# Interface mutations in a minibinder against a fungal NTF2-like protein

The target was an NTF2-like protein from Schizopora paradoxa.

Target sequence: MTSDIVLPPTPTWAQERITAIYQAKSGDDFTNAFDAFVSKNVQSIVFNGQTLTRDQYKSQISGEKFLETSATVTFSGTVDSPVSGASSPQDFVGLSFKASVVESIRVHDAAQEHTVQSTIIIEVQSDPSIPVPKPPIRGDVDTRRVFKLTQVLVDQPGAGTSSS

Starting binder, a helical design of 79 residues: MVEEVAEALWIIAQIYRPISAALLQDPGLTPEQRQNVKKFMEIFKRIMRILVEINQELRRRERRRERRRRRRRRRRRRQ

Modelled complex:
Amino acid sequence: MTSDIVLPPTPTWAQERITAIYQAKSGDDFTNAFDAFVSKNVQSIVFNGQTLTRDQYKSQISGEKFLETSATVTFSGTVDSPVSGASSPQDFVGLSFKASVVESIRVHDAAQEHTVQSTIIIEVQSDPSIPVPKPPIRGDVDTRRVFKLTQVLVDQPGAGTSSS
Amino acid sequence: MVEEVAEALWIIAQIYRPISAALLQDPGLTPEQRQNVKKFMEIFKRIMRILVEINQELRRRERRRERRRRRRRRRRRRQ
């Protein structure tokens, strides 16, 4: 009997949510993926040394996806600080990733691309504002959201930027 | 011509990304100014998408025209 629902560990959760954000193909899919990652009650966002509001951060990430047809996200390092022994349920995750974003523009019959490279540190908590299904309905609702986020990011044209 | 336009659109997109981020994050903007910038940027993105679609359609038409020229040359040789 496989009636138990198992949510992914927090580092896997973070990787999946970041991937969904970059791979979203519509404005609705992006908003849903973003809202599934960043809490509506996020406490702190520091991006490239600047404090941003949630809406400013959302606009920043949305702008990286302009003209996107597809994206591939690769994680090169993930570090997790477990919550055991803490007085409040917190999970801290550090991730390094690269997102290769393919654009709709073709030059010499080749789709153009740009590359996002980033390191991000997040504090993940269960968000009490997210409704959960009432019994007897069972679901795999994941209420984890980012409440603190610190990120460094660079966005560069694809492999053709270095030597031409 | 189709290729030169594609390269120009790509360059414009590369310039747009960092400028749009810096402008939307400018703390000197009033809420009204920020809203106006967002509206302008949405219009700009729509125009860019349309231009990319037009460029791709022109590329397809050029390929169809070349195929028709090849068929006409073959028919002329068979007189």
């Amino acid at each position: 009997m496989t009636s138990d629902i198992v949510l992914p560990p927090t580092p896997t959760w973070a990787q999946e949510r970041i991937t969904a954000i970059y791979q979203a193909k519509s404005g609705d899919d992006f908003t849903n993926a973003f809202d599934a990652f960043v809490s509506k009650n996020v406490q702190s966002i520091v991006f490239n040394g600047q404090t941003l509001t949630r809406d400013q951060y959302k606009s920043q990430i949305s702008g990286e996806k302009f003209l996107e047809t597809s994206a591939t996200v690769t994680f090169s390092g993930t570090v997790d600080s477990p919550v055991s022994g803490a007085s409040s349920p917190q999970d801290f995750v550090g991730l390094s990733f690269k997102a290769s974003v393919v654009e709709s523009i073709r030059v010499h019959d080749a789709a153009q691309e740009h590359t996002v490279q980033s390191t991000i540190i997040i504090e993940v908590q269960s968000d009490p504002s997210i409704p959960v299904p009432k019994p007897p309905i069972r679901g795999d609702v994941d209420t984890r959201r980012v409440f603190k986020l610190t990120q460094v990011l660079v966005d560069q044209p694809g492999a053709g930027t270095s030597s031409s | 011509m189709v290729e030169e336009v594609a390269e120009a659109l790509w360059i414009i997109a590369q310039i747009y990304r960092p400028i749009s981020a810096a402008l939307l994050q400018d703390p000197g903007l009033t809420p009204e100014q920020r809203q106006n910038v967002k509206k302008f940027m949405e219009i700009f993105k729509r125009i860019m998408r349309i231009l990319v679609e037009i460029n791709q359609e022109l590329r397809r038409r050029e390929r169809r025209r070349e195929r028709r020229r090849r068929r006409r040359r073959r028919r002329r040789r068979r007189q």

The target site included hydrophobic loop residues F66, I105 and V107, acidic E103 and D109, and polar Q60 and H108. Both binder helices contacted this surface. All structures and outcomes here reflect computational prediction rather than laboratory measurement.

Each design was made from, and compared with, the best so far, called the reference. Mutations are always in the binder, and target residues are marked as such.

## Design 1

L9->M, Q14->K and Y16->R made predicted binding much weaker than for the starting binder. In that reference, Q14 hydrogen-bonded to target E103, Y16 lay against target F66, and L9 grazed target I105. The variant could not be placed reliably. Replacing an aromatic partner of target F66 with a charge may have contributed.

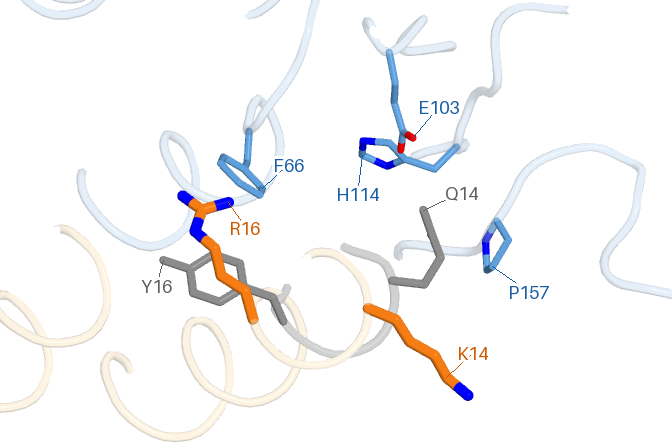
Q14->K and Y16->R are overlaid on the reference pose near target F66, E103, H114 and P157, with old side chains gray, new ones orange and target residues blue. The close-ups each come from a single predicted structure, whose polar contacts are dashed; a bond that most other predictions lack is treated as absent in the text.

## Design 2

A6->G, I11->Q and K45->M were computed to be unfavorable. A6 had lightly touched the target loop at I105 to V107, I11 had no persistent contact, and K45 had rested on target F66. No dependable pose emerged, although glycine could plausibly have loosened the first helix.

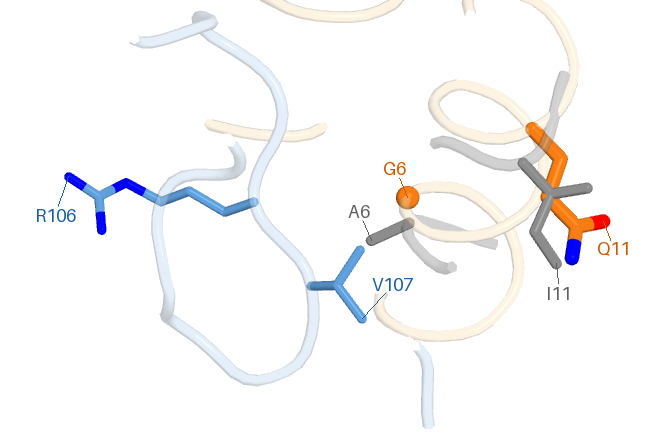
A6->G and I11->Q are shown with target R106 and V107.

## Design 3

A8->F, A21->S and K45->E outperformed the starting binder in silico and formed the new reference. S21 hydrogen-bonded to target Q60, which alanine had only brushed. Nearby, L24 gained packing against target S59 and Q60, and Q25 against target F47, while R59 lost its bond to the target R106 backbone. E45 still lay on target F66, and F8 made no steady contact. The new hydroxyl may have helped seat the first helix, but no mutation was tested alone.

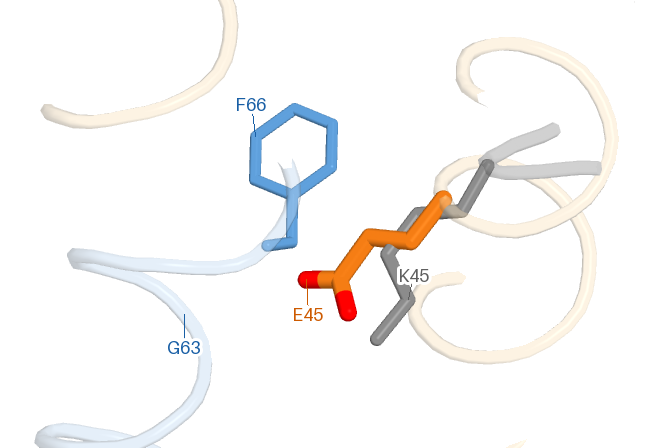
K45->E is shown with target G63 and F66.

## Design 4

With L9->K, Q25->F and E45->I, predicted binding was much weaker, and the binder's placement was uncertain. Q25 had contacted target F47 and Q50 and made a hydrogen bond to target Q60 that a phenylalanine side chain cannot form. K9 introduced charge near hydrophobic target I105, and I45 altered a partner of target F66. Any of these could have mattered.

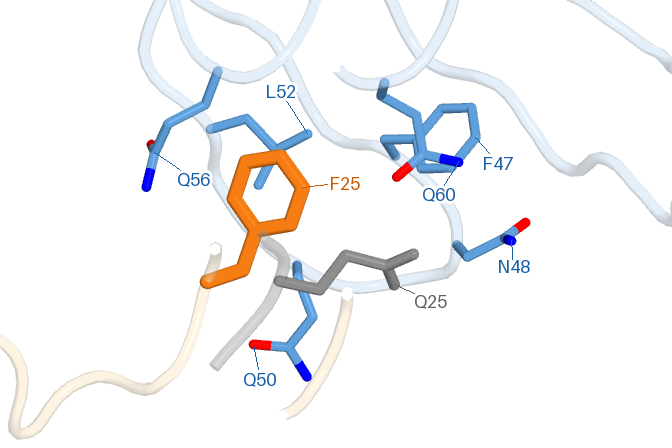
Q25->F is overlaid on the reference pose near target F47, Q50, L52 and Q60.

## Design 5

R34->F was computed to be strongly favorable and was carried forward. At this second-helix position, arginine had scarcely reached target Q56, whereas phenylalanine packed against target D55, Q56 and S59. The gain came despite the loss of a bond from R49 to the target F66 backbone. A rigid ring probably covered this target helix better than a flexible, charged chain, since even polar residues offer carbon surfaces for packing.

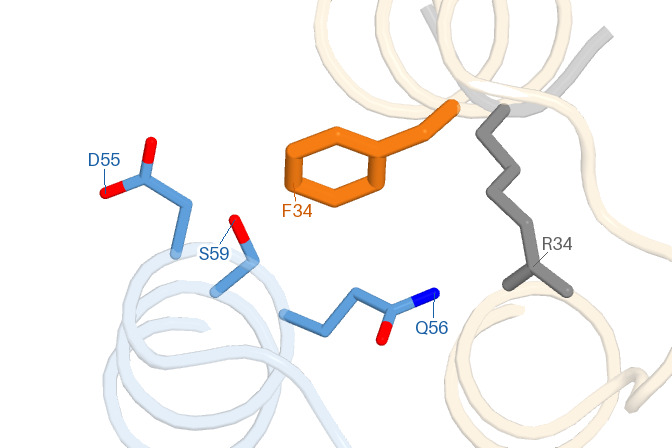
R34->F is shown with target D55, Q56 and S59.

## Design 6

Q25->R, L29->M and R59->E left predicted binding about the same and were not retained. R25 kept the contacts with target F47 and Q60, adding packing on target L52 and a backbone hydrogen bond to target Q50. E59 lost arginine's salt bridge to target D109 and its bond to the target R106 backbone, while loop residue M29 made no lasting contact. Gains and losses may have cancelled.

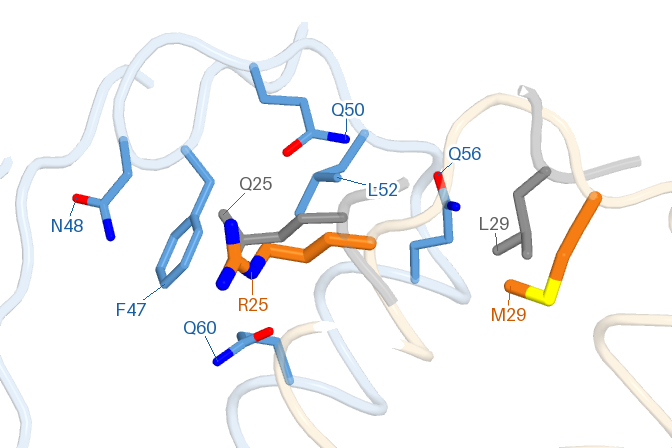
Q25->R and L29->M are shown with target F47, Q50, L52, Q56 and Q60.

## Design 7

Q14->E, R17->Y and L24->M underperformed greatly in silico, yielding no reliable pose. In the reference, Q14 touched target P157, L24 lay on target S59 and Q60, and R17 paired with target E103 while resting on target H114. Removing a positive charge and adding a negative one near that glutamate probably spoiled the charge match.

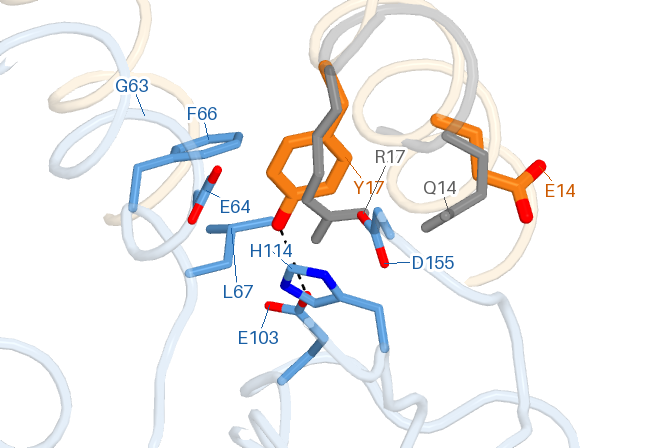
R17->Y and Q14->E are shown with target E64, F66, E103, H114 and D155.

## Design 8

E3->T, W10->H and R17->W were computed to be strongly unfavorable. E3 had hydrogen-bonded to the target H108 backbone, and W10 had covered target I105 and Q112. The new contacts could not be assigned. As in design 7, an aromatic residue at position 17 could not supply the salt bridge to target E103, although the smaller ring at position 10 was another possible cause.

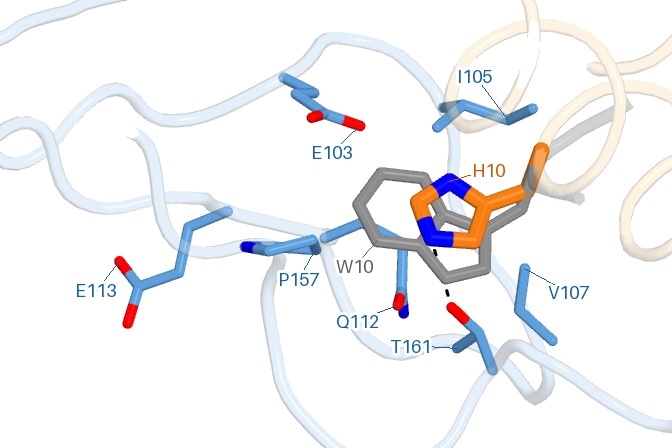
W10->H is shown with target E103, I105, Q112 and P157.

## Design 9

M48->F weakened predicted binding. The ring kept methionine's contact with target F66 and also reached target L67. However, L24, F34 and V52 lost packing on target Q60, S59 and S104, respectively, despite some gains elsewhere. The bulkier, stiffer side chain may have shifted the binder, so that added local contact came at the expense of overall fit.

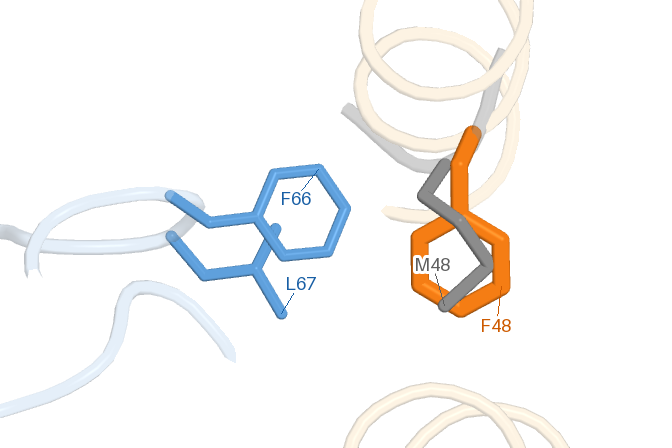
M48->F is shown with target F66 and L67.

## Design 10

Predicted binding was far weaker with E7->G, L24->I and M48->E, and no trustworthy pose resulted. E7 had contacted target V107 and H108, L24 target S59 and Q60, and M48 target F66. A charge in place of hydrophobic M48 may have been costly. Glycine and beta-branched isoleucine also favor helices less than the residues they replaced.

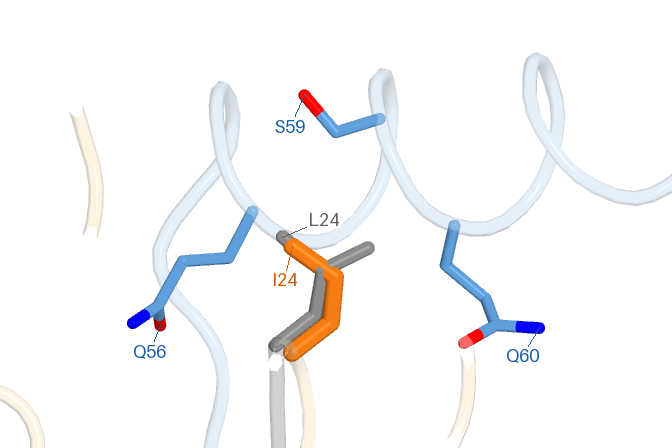
L24->I is shown with target Q56, S59 and Q60.

## Design 11

L9->W, Y16->F and R59->H underperformed by a wide margin in silico. W9 still only skimmed target I105, and F16 stayed on target F66. H59 exchanged the salt bridge to target D109 for a hydrogen bond and lost contact with target R106, while L24, Q25 and F34 each lost some packing. Because design 6 had tolerated losing R59, the contacts did not clearly explain so large a decline.

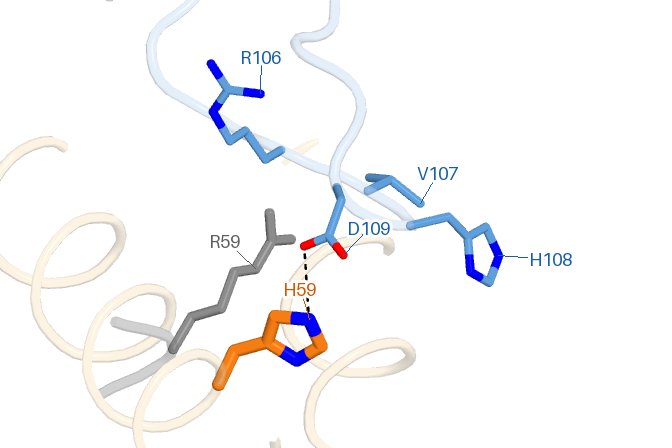
R59->H is shown with target R106, V107, H108 and D109.

## Design 12

E7->Y, W10->L and E45->Y were computed to be unfavorable. Y7 lost the hydrogen bond to target H108, and L10 kept target Q112 but no longer reached target I105. Y45 extended from target F66 to L67, and R17 gained a salt bridge to target D155. These additions apparently did not offset the losses, which included tryptophan's broad packing surface.

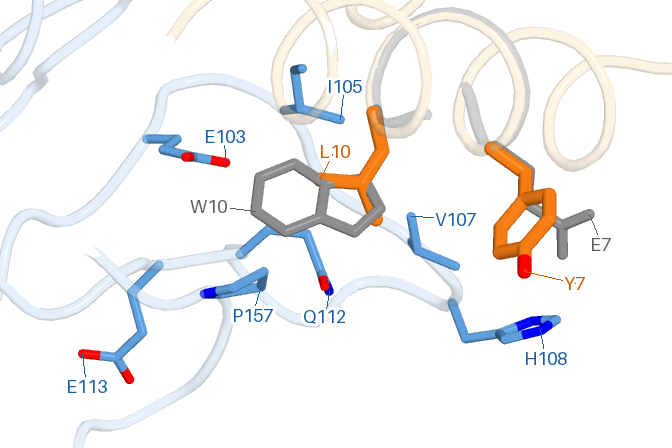
W10->L and E7->Y are shown with target I105, V107, H108 and Q112.

## Design 13

Q56->N was computed to be neutral and was not kept. Binder Q56 had made only glancing contact with target S104, whereas the shorter asparagine hydrogen-bonded to its backbone. Such a bond may add little when it merely replaces one to water.

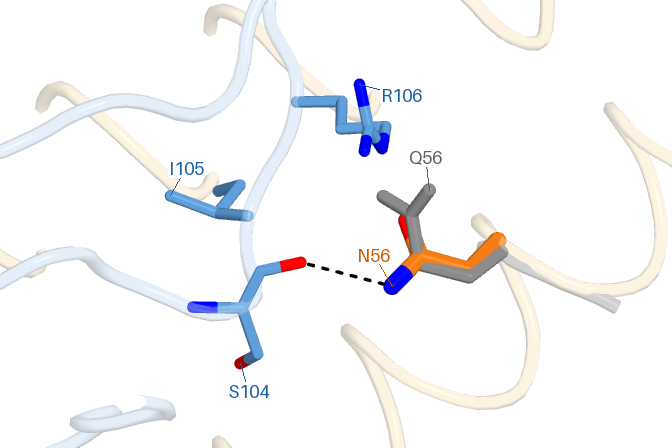
Binder Q56->N is shown with target S104, I105 and R106.

## Design 14

K38->R performed about as well as the reference in silico and did not replace it. Both side chains only brushed target S59, consistent with a peripheral position that accepted either positive residue.

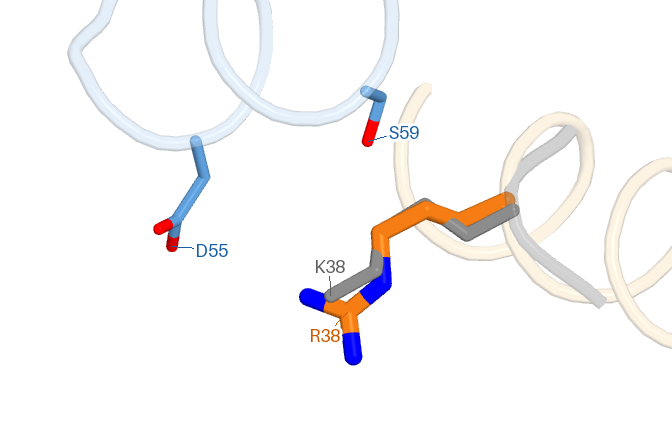
K38->R is shown with target D55 and S59.

## Design 15

E3->D, E7->R and I50->P strengthened predicted binding, and this design became the reference. D3 kept glutamate's contacts with target H108 and added a hydrogen bond to it. R7 largely withdrew from target V107 and H108, and position 50 remained without steady contact. Elsewhere, W10 and Q14 gained hydrogen bonds to target E103, and A13 met target F66.

The first helix may have settled into a better position, though no single mutation could be credited. Proline usually disrupts helices, so P50 may simply have been tolerated.

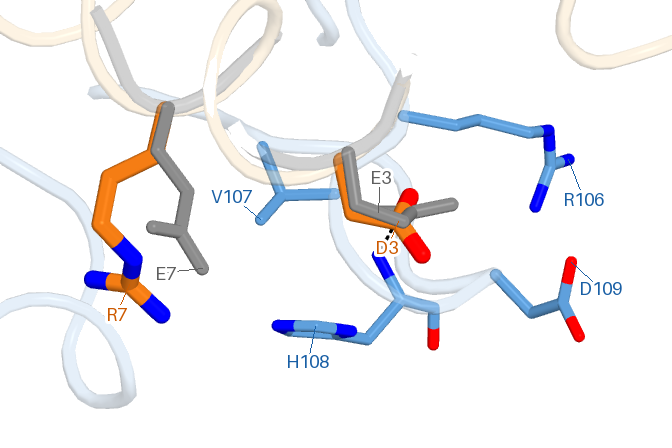
E3->D and E7->R are shown with target R106, V107, H108 and D109.

## Design 16

R63->K left predicted binding essentially unchanged, and the reference stood. Arginine had packed against target D109 and formed a salt bridge with it, while lysine hardly touched it. That pairing appeared dispensable, perhaps because R59 engaged the same aspartate.

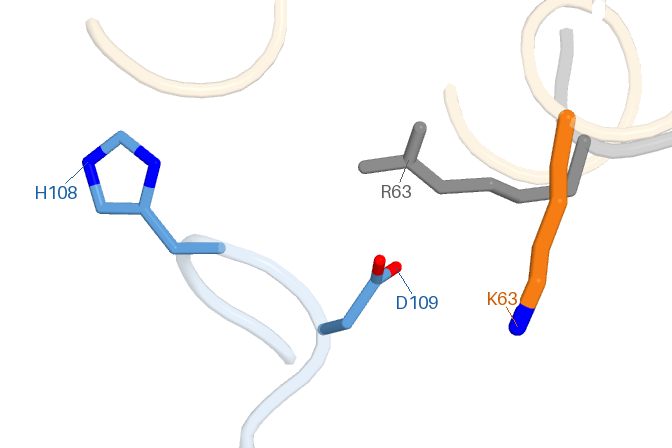
R63->K is shown with target H108 and D109.

## Design 17

W10->Y, Q14->F and Q56->N were computed to be strongly unfavorable. Y10 retained target Q112 but lost target I105 and P157. F14 reached target P157, but neither new ring hydrogen-bonded to target E103 as W10 and Q14 had. N56 traded contacts with target I105 and R106 for a bond to the target S104 backbone. Since Q56->N alone had been neutral on the previous reference, positions 10 and 14 were the likelier causes.

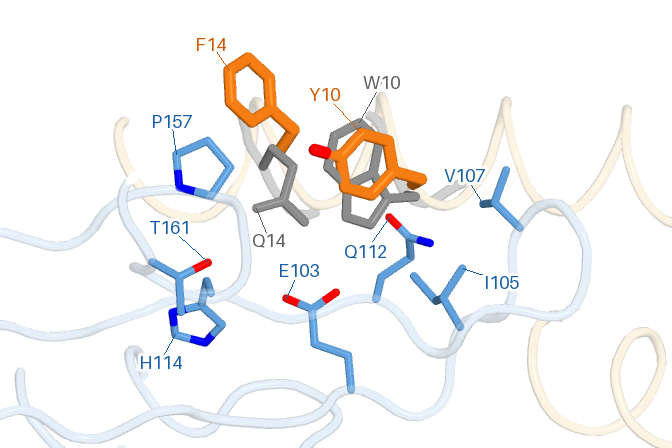
W10->Y and Q14->F are shown with target E103, I105, Q112 and P157.

## Final design and target preferences

Design 15 was the best overall, with predicted binding much stronger than at the start. It carried E3->D, E7->R, A8->F, A21->S, R34->F, K45->E and I50->P.

Final sequence: MVDEVARFLWIIAQIYRPISSALLQDPGLTPEQFQNVKKFMEIFERIMRPLVEINQELRRRERRRERRRRRRRRRRRRQ

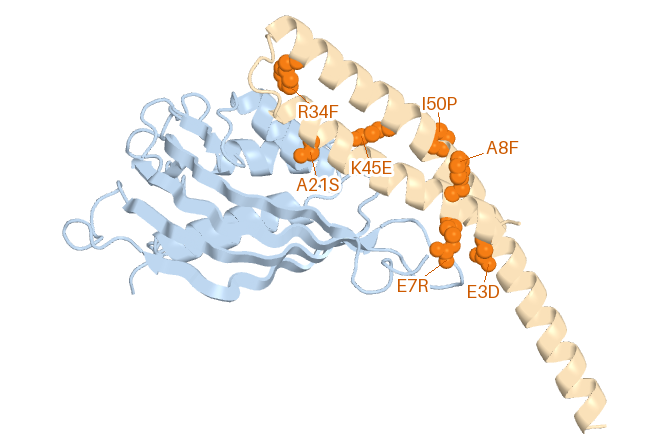
The final complex is shown with the target pale blue, the binder pale orange, and side chains that differ from the start as orange spheres.

The predictions most clearly favored phenylalanine at binder position 34, against target D55 and Q56, the only gain traced to a single mutation. With less certainty, they favored a large ring at W10 over target I105, a hydrogen-bond donor at Q14 and a positive charge at R17, all engaging target E103. In the best model, A13, Y16, F44 and a flexible M48 gave target F66 nonpolar surroundings, and V52 covered target L67 and I105. Polar S21 and Q25 bonded to target Q60 alongside the packing of L24, while acidic D3 held target H108.

Positions 38, 56 and 63 accepted conservative changes. The predictions disfavored phenylalanine at position 48, and every combination that replaced W10, Q14, Y16, R17 or L24 or put glycine in the first helix. Added contacts were best avoided where they came at the cost of packing elsewhere in the modelled interface.